# Interface mutations in a nanobody designed against PqqD

Target, coenzyme PQQ synthesis protein D (PqqD) from Intrasporangiaceae: MTVYRIPKGVAFVVPDGEPDPPGVVFLMHVPDGLPQVLQNSAAWIWLSAVEGEPDVADAVAHLVGRAKHEVAADVEVFLADLVGRGLLEEEPSVP

Starting binder, a 113-residue nanobody: QVQLVESGGGLVQPGRSLRLSCAASGYSISLFDMAWYRQAPGKQRELVASITYDDGTNYADSVKGRFTISRDNGKNTVYLQMNSLKPEDTAVYYCNVIDTGYWGQGTQVTVSS

The two are predicted to dock like this:
Amino acid sequence: MTVYRIPKGVAFVVPDGEPDPPGVVFLMHVPDGLPQVLQNSAAWIWLSAVEGEPDVADAVAHLVGRAKHEVAADVEVFLADLVGRGLLEEEPSVP
Amino acid sequence: QVQLVESGGGLVQPGRSLRLSCAASGYSISLFDMAWYRQAPGKQRELVASITYDDGTNYADSVKGRFTISRDNGKNTVYLQMNSLKPEDTAVYYCNVIDTGYWGQGTQVTVSS
């Protein structure tokens, strides 16, 4: 099981008026990074990961009304994209 | 490996139509919002059209009523139908999975008499 966290030096804000769960999150590498936005599935994936969901793909599948197997590979690819961009950090799994 | 491949660009006369396709592989587009951007020489890249994972659409003012974005999740492909083309539409058109680092290499559209 992979555990995710917000990397040191990444700030986020959810705009006022967003539903629960929010469909928009703004991210930035402080102090000098450019603001980036995540929307819809991208926001849901990032938020589920940083909130410590034990199964991010399952949580996101429920939000979009699909079976987990329909989205799991795409969720994993996007999580890796976020890690590669420094917007998400993987903690090593300890069995 | 994620790959986005644009096609359908070319040289056309003003007033004609083109249909751009963006075929994705290694990644399903159905979960994500998709966009077409364009960039003319010496200009900043601009959003042309976007389509949400649940088929909501948005367009730049300069293309409303002439361009239509659509997607076919079964073919893992996004389309841009471009009607009533103008010289001002000349640019490289890029497909993008919104909020990701995944971009196509672009397809050139040239509208010239």
């Amino acid at each position: 099981m992979t555990v995710y966290r917000i990397p040191k030096g990444v700030a986020f804000v959810v705009p006022d008026g967003e539903p629960d769960p929010p469909g928009v999150v703004f991210l930035m590498h402080v102090p000098d990074g450019l603001p980036q936005v995540l929307q819809n599935s991208a926001a849901w994936i990032w938020l589920s990961a940083v909130e410590g969901e034990p199964d991010v793909a399952d949580a996101v599948a429920h939000l979009v009304g699909r079976a987990k197997h329909e989205v799991a590979a795409d969720v994993e690819v996007f999580l890796a994209d976020l890690v590669g961009r420094g917007l998400l950090e993987e903690e090593p799994s300890v069995p | 490996q994620v790959q986005l491949v644009e096609s359908g660009g070319g040289l056309v006369q003003p007033g004609r139509s083109l249909r751009l396709s963006c075929a994705a592989s290694g990644y399903s587009i159905s979960l994500f919002d998709m966009a077409w951007y364009r960039q003319a020489p010496g200009k900043q890249r601009e959003l042309v059209a976007s389509i949400t994972y649940d088929d909501g659409t948005n367009y730049a003012d300069s293309v409303k009523g002439r361009f239509t974005i659509s997607r076919d999740n079964g073919k893992n492909t996004v389309y841009l139908q471009m009607n009533s083309l103008k010289p001002e539409d000349t640019a490289v058109y890029y497909c993008n999975v919104i909020d990701t680092g995944y971009w196509g290499q672009g397809t050139q559209v040239t509208v010239s008499s």

The site on the target was mostly helical. Its nonpolar residues, including Ala42, Trp44, Val64, Val71 and Phe78, lay among the charged Arg66, Glu70, Asp74, Asp81 and Arg85, beside a strand running from Val37 to Gln39. The nanobody engaged it with all three binding loops, CDR1 to CDR3.

Nothing was measured in a laboratory: every structure and effect was a computed prediction. Each trial was compared with the baseline, the best design up to that point. Numbering is sequential along each chain, and residues belong to the binder unless marked as the target's.

## Trial 1: Phe32 to Leu

As a result of mutating Phe32 to Leu, predicted affinity fell sharply. The CDR1 ring had rested against target Ser41, Ile45 and Phe78, and the variant could not be placed reliably. In this background, the smaller leucine may have left too little nonpolar contact.

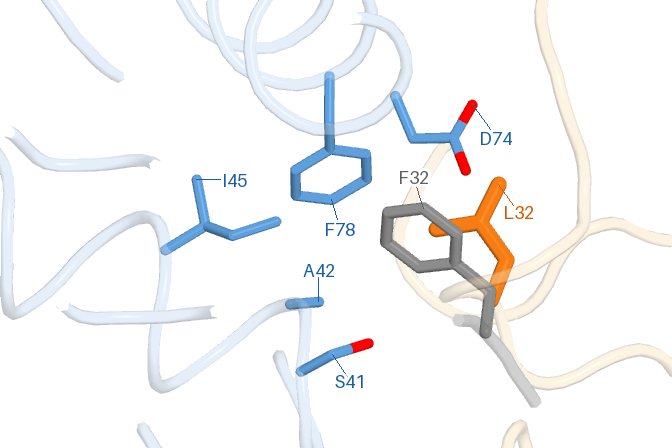
Phe32 to Leu, with the old side chain gray, the new one orange, and target Ser41, Ile45 and Phe78 blue. These views use one predicted model apiece and draw its polar contacts as dashes; the text follows the consensus of the predictions, so the two can differ.

## Trial 2: Ser30 to Glu, Tyr53 to Pro

The computed verdict on this pair was a large loss. Ser30 in CDR1 had hydrogen-bonded to target Arg66, while Tyr53 in CDR2 covered target Asn40, Trp44 and Val64. No dependable complex emerged. Proline removes the aromatic ring and constrains the backbone, but either mutation could have been responsible.

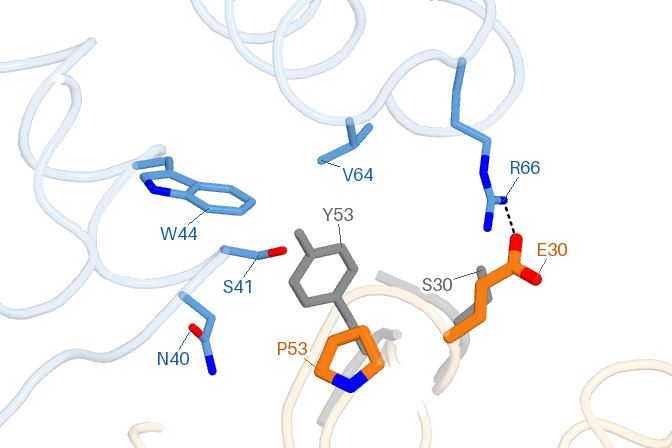
Tyr53 to Pro and Ser30 to Glu, with target Trp44, Val64 and Arg66.

## Trial 3: Thr100 to Phe

With Thr100 changed to Phe, predicted affinity improved, and the variant became the baseline. Both side chains at this CDR3 position touched target Phe78, but the ring probably offered a better nonpolar partner. Nearby, Ile98 gained a backbone hydrogen bond to target Gln39.

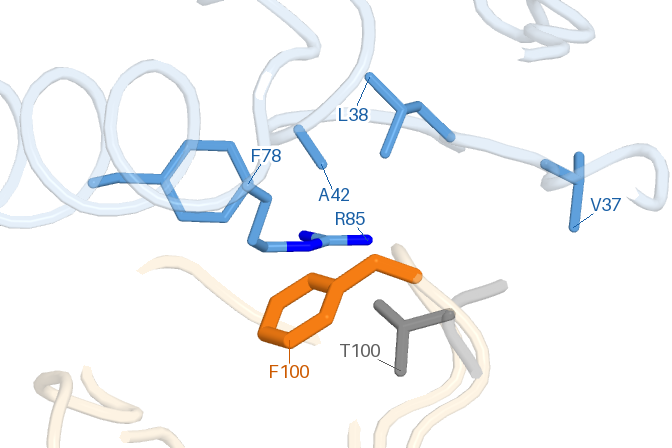
Thr100 to Phe near target Ala42 and Phe78, with the old binder laid onto the new pose.

## Trial 4: Tyr53 to Phe, Phe100 to Thr

These mutations lowered predicted affinity. Phe53 lay against target Asn40, Trp44 and Val64 but lacked the hydroxyl that had bonded to the target's Val64 backbone. Thr100 undid the preceding gain, so the hydroxyl's own value remained unclear.

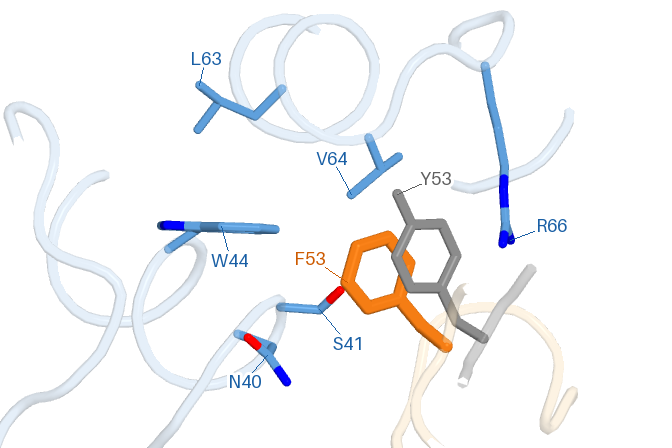
Tyr53 to Phe, with target Asn40, Trp44 and Val64.

## Trial 5: Phe100 to Leu

For Phe100 to Leu, the computed verdict was neutral, and the baseline kept Phe100. Leucine preserved the contact with target Phe78 and also reached target Asp81, suggesting that nonpolar bulk mattered more here than aromaticity.

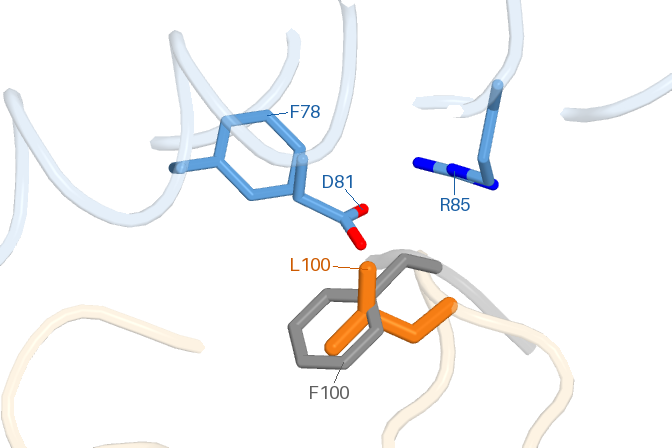
Phe100 to Leu near target Phe78 and Asp81, with the old binder laid onto the new pose.

## Trial 6: Phe32 to Tyr, Phe100 to Leu

With this pair, modelled affinity worsened greatly, and no reliable pose was found. Leu100 alone had been neutral, which implicated Tyr32. Phe32 had sat against target Ser41, Ala42 and Phe78, where an added hydroxyl may have lacked room or a hydrogen-bond partner.

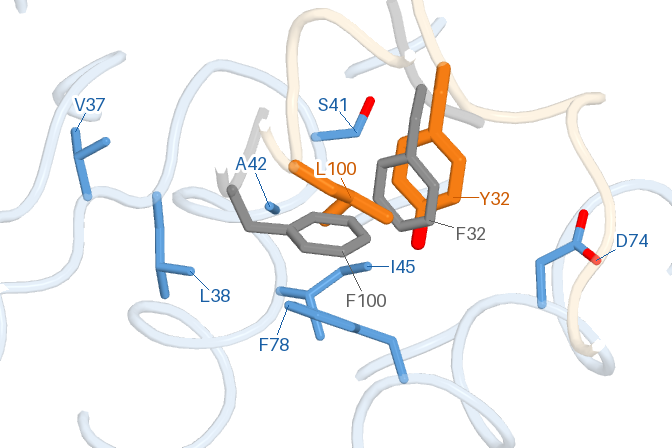
Phe32 to Tyr and Phe100 to Leu, with target Ser41, Ala42 and Phe78.

## Trial 7: Ser30 to Leu, Gly56 to Ser

As a result of these mutations, predicted affinity increased, and both were carried forward. Leu30 gave up serine's hydrogen bonds to target Arg66 and Asp74 and only grazed target Arg66 and Glu70. Position 56 in CDR2 made no lasting contact before or after. These local contacts did not explain the gain, although elsewhere Ser28 and Asp33 acquired hydrogen bonds to target Asp74 and Gln39, respectively.

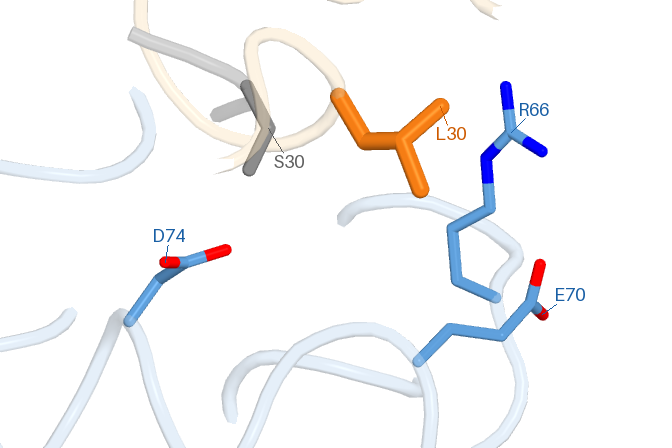
Ser30 to Leu, with target Arg66, Glu70 and Asp74.

## Trial 8: Asp33 to Asn, Phe100 to Leu

The prediction for this pair was a large loss. Asp33 in CDR1 had hydrogen-bonded to target Gln39 and Asn40, and the variant's placement was uncertain. Because an earlier baseline had tolerated Leu100, Asn33 was the likelier cause: its amide accepts hydrogen bonds less strongly than a carboxylate.

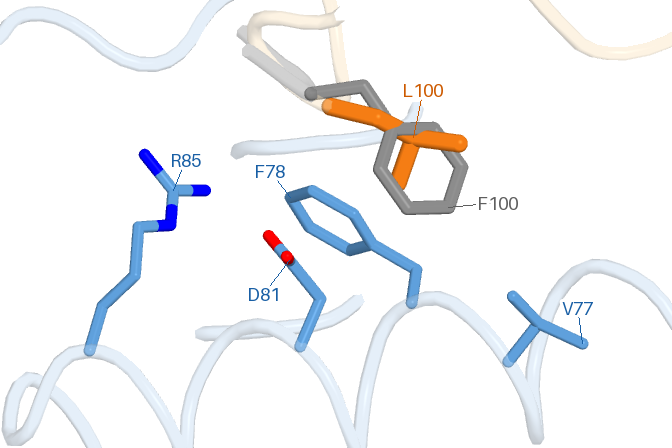
Phe100 to Leu near target Val77, Phe78 and Asp81, with the variant laid onto the earlier design's pose.

## Trial 9: Asp99 to Ser, Phe100 to Val

After these CDR3 mutations, expected affinity improved, and both entered the baseline. Ser99 hydrogen-bonded to the target backbone at Val37 as well as Gln39, plausibly because a small hydroxyl suited the strand. Val100 retained only the contact with target Phe78, while Leu30 settled against target Arg66 and Glu70. Neither mutation could be credited alone.

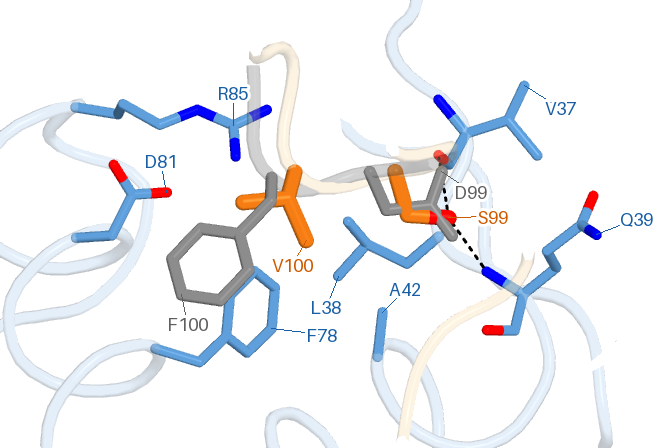
Asp99 to Ser and Phe100 to Val, with target Val37, Gln39 and Phe78.

## Trial 10: Leu30 to Tyr, Leu31 to Asn, Tyr53 to Met

These three mutations cut predicted affinity steeply and left no credible pose. Leu31 in CDR1 had nestled among target Ser41, Val64, Val71 and Asp74, and polar asparagine probably suited the valines poorly. The contacts of Leu30 and Tyr53 were also at stake, so the cause was unresolved.

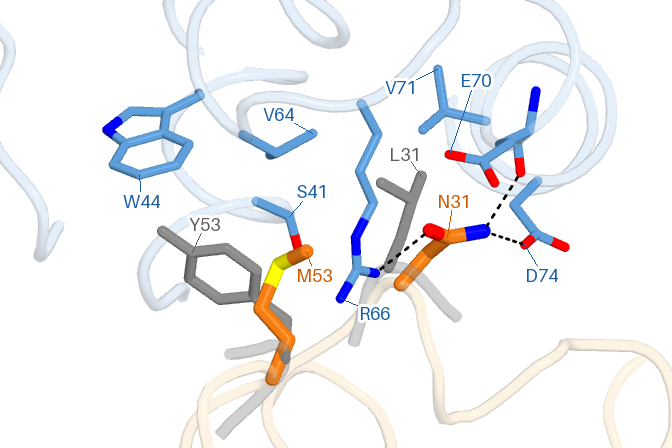
Leu31 to Asn and Tyr53 to Met, with target Trp44, Val64 and Val71.

## Trial 11: Asp33 to Asn, Ser99 to Asp

The computed verdict on this combination was a loss. Asn33 lost the hydrogen bonds to target Gln39 and Asn40, keeping only a marginal contact with the latter. Asp99 bonded to the target backbone at Gln39 and Ser41 but no longer at Val37. The result again suggested a preference for Asp33, without isolating it.

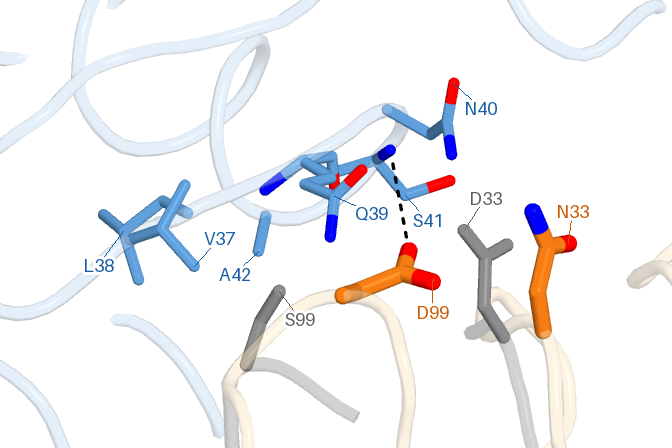
Ser99 to Asp and Asp33 to Asn, with target Gln39, Asn40 and Ser41.

## Trial 12: Ser28 to Gly, Leu30 to Glu, Asp33 to Glu

With these CDR1 mutations, predicted affinity worsened greatly, and the complex could not be modelled with confidence. Gly28 removed a hydroxyl that had bonded to target Asp74, Glu30 risked repulsion from target Glu70, and Glu33 lengthened the side chain serving target Gln39 and Asn40. Any of these could have contributed.

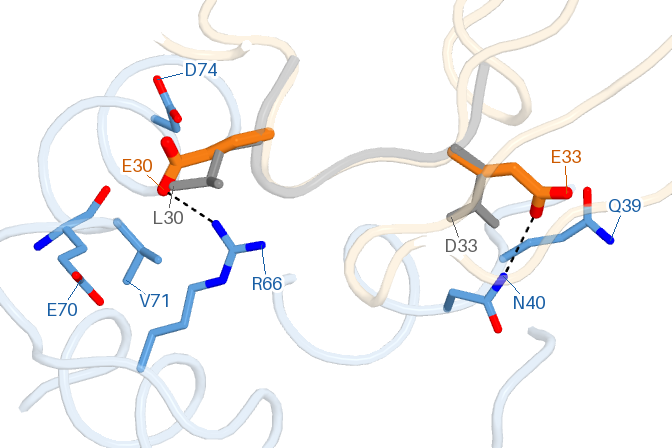
Leu30 to Glu and Asp33 to Glu, with target Asn40, Arg66 and Glu70.

## Trial 13: Leu31 to Val, Asp33 to Ser, Ser99 to Asp

As a result of this set, modelled affinity decreased sharply. The shorter Val31 no longer reached target Val64 or Asp74, and Ser33 lost the hydrogen bonds to target Gln39 and Asn40. Asp99 formed bonds to the target backbone at Gln39, Ser41 and Ala42, which apparently could not offset the thinner CDR1 contact.

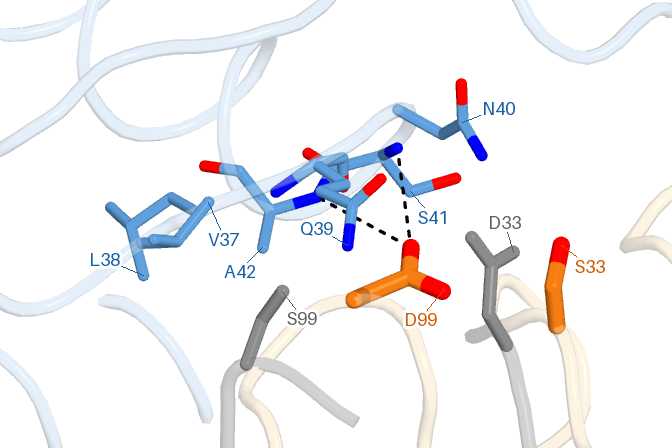
Ser99 to Asp and Asp33 to Ser, with target Gln39, Asn40 and Ser41.

## Trial 14: Phe32 to Leu, Ser99 to Asp, Val100 to Phe

The computed verdict on these three mutations was a gain, and all were retained. Leu32 touched only target Phe78, while Phe100 lay against target Ala42, Phe78 and Leu82. Tyr27 and Leu31 also closed onto target Phe78, and Asp99 hydrogen-bonded to target Gln39 and Ser41.

This design differed from the trial 7 baseline only by Leu32, so the mutation that was so costly in trial 1 helped here. The smaller side chain may have made room for Phe100 to reach target Ala42, a space that the original Thr100 could not have filled as well.

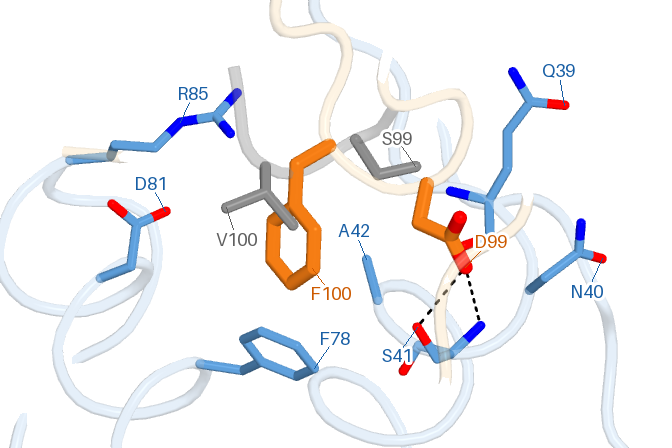
Ser99 to Asp and Val100 to Phe, with target Gln39, Ser41, Ala42 and Phe78.

## Trial 15: Tyr53 to Val

With Tyr53 changed to Val, predicted affinity worsened. Tyrosine had leaned on target Val64, whereas valine made no persistent contact, presumably because it was too short to bridge the gap from CDR2.

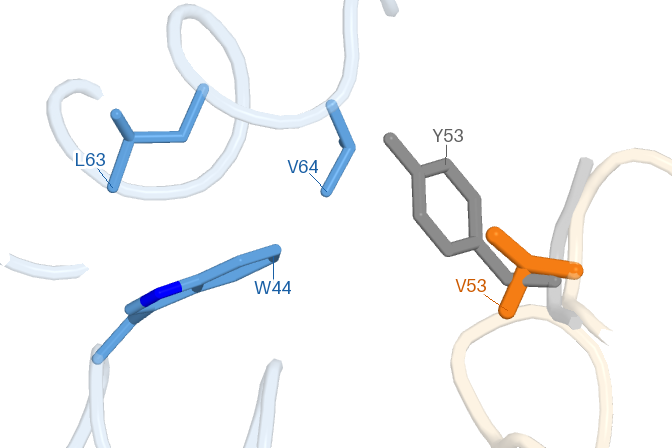
Tyr53 to Val, with target Trp44, Leu63 and Val64.

## Trial 16: Leu32 to Arg, Asp99 to Ser

This pair caused a large decrease in expected affinity. Arg32 formed a salt bridge with target Asp74 and still touched target Phe78, while Ser99 resumed its earlier bonds to the target strand. A charge within the nonpolar cluster may have cost more than the salt bridge returned, though Asp99's bonds to target Ser41 were also lost.

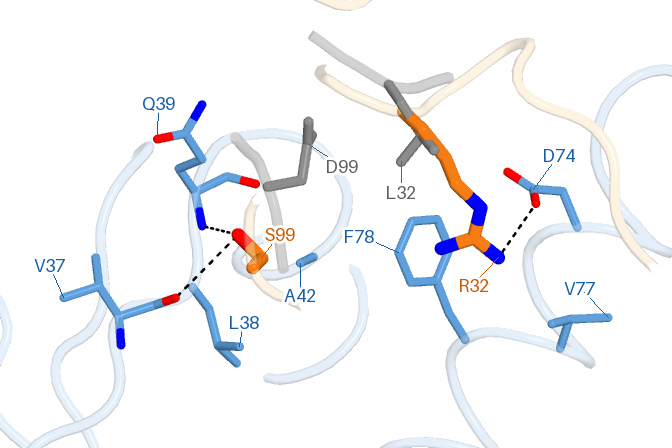
Asp99 to Ser and Leu32 to Arg, with target Gln39, Asp74 and Phe78.

## Trial 17: Ile98 to Thr, Phe100 to Thr

The prediction for these two threonines was a large loss. Thr98 scarcely reached target Gln39, and Thr100 kept none of phenylalanine's contacts with target Ala42, Phe78, Leu82 and Arg85. As in trial 1, Leu32 was paired with Thr100, consistent with an underfilled interface, although Thr98 may have shared the cost.

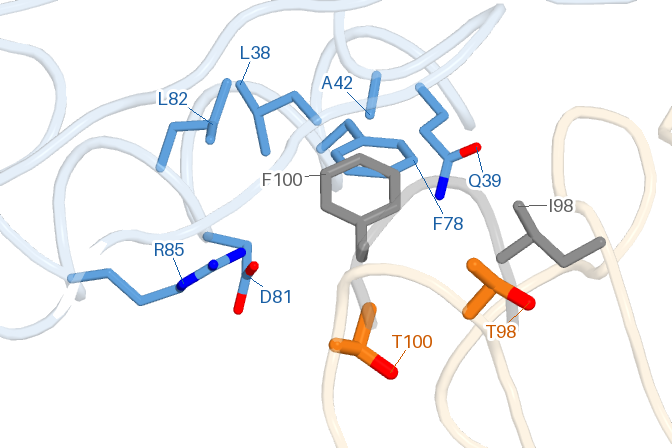
Phe100 to Thr and Ile98 to Thr, with target Gln39, Phe78 and Leu82.

## Trial 18: Leu30 to Lys, Tyr53 to Trp

After these mutations, modelled affinity worsened. Lys30 traded contact with target Arg66 for a salt bridge to target Asp74 and a hydrogen bond to the target's Glu70 backbone. Trp53 touched target Val64 and Arg66. The contacts did not explain the loss, though exposed salt bridges often contribute little.

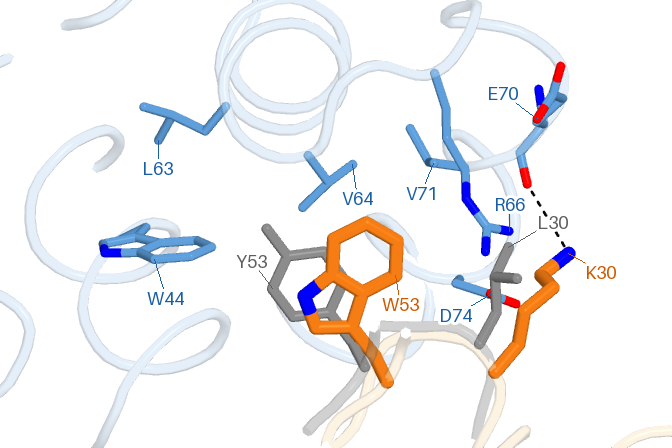
Leu30 to Lys and Tyr53 to Trp, with target Val64, Arg66 and Asp74.

## Trial 19: Leu32 to Phe, Met34 to Leu, Phe100 to Thr

As a result of these mutations, predicted affinity fell steeply. Phe32 regained target Ser41, Ala42 and Ile45, but Thr100 touched only target Phe78, from which Tyr27 and Leu31 withdrew. Dispersal of that cluster was a plausible cause. Position 34 in CDR1 had no stable target contact with either residue, though an indirect effect remained possible.

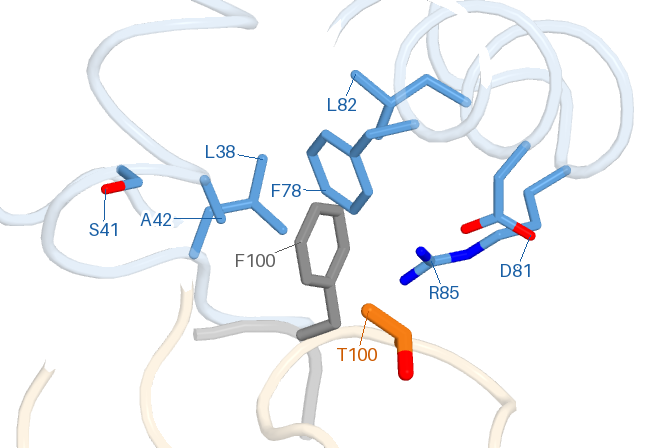
Phe100 to Thr, with target Ala42, Phe78 and Leu82.

## The resulting design

The best design came from trial 14: QVQLVESGGGLVQPGRSLRLSCAASGYSILLLDMAWYRQAPGKQRELVASITYDDSTNYADSVKGRFTISRDNGKNTVYLQMNSLKPEDTAVYYCNVIDFGYWGQGTQVTVSS

It carried Ser30 to Leu, Phe32 to Leu, Gly56 to Ser and Thr100 to Phe. Its interface was modelled with confidence, and its predicted binding was far better than that of the starting nanobody.

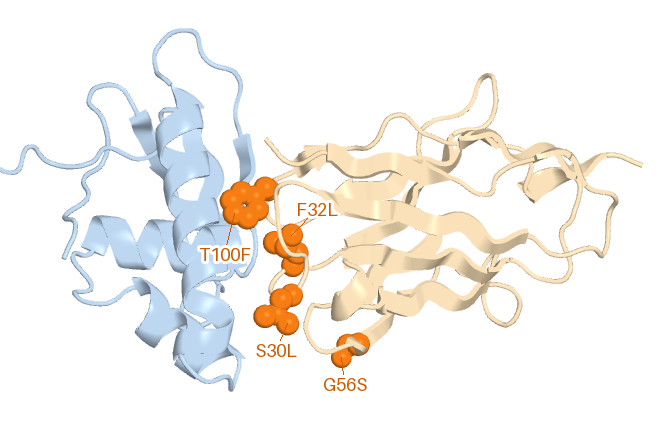
The final complex, with the target pale blue, the binder pale orange, and side chains that differ from the start as orange spheres.

## What the predictions favored

The predictions favored a nonpolar cluster of Tyr27, Leu31, Leu32 and Phe100 around target Phe78. Positions 32 and 100 appeared to be best chosen together: Phe32 was compatible with Phe, Leu or Val at 100, whereas Leu32 did well beside Phe100 and poorly beside Thr100.

Around this cluster, they favored Asp33 for hydrogen bonding to target Asn40, tyrosine at 53 to reach target Val64, and a short polar residue at 99 to engage the target backbone near Gln39, either Asp or Ser depending on its neighbors. Leu30 and Ser56 were favored only as a pair, since they were never tested apart.

The predictions argued against Tyr or Arg at 32, Thr at 100 and Val at 53. Designs that replaced Leu31 or Asp33, or placed a charge at 30, also fared worse, although always alongside other mutations. Neither design that added a salt bridge to target Asp74 improved predicted binding, so preserving the nonpolar fit around target Phe78 appeared to be the better priority.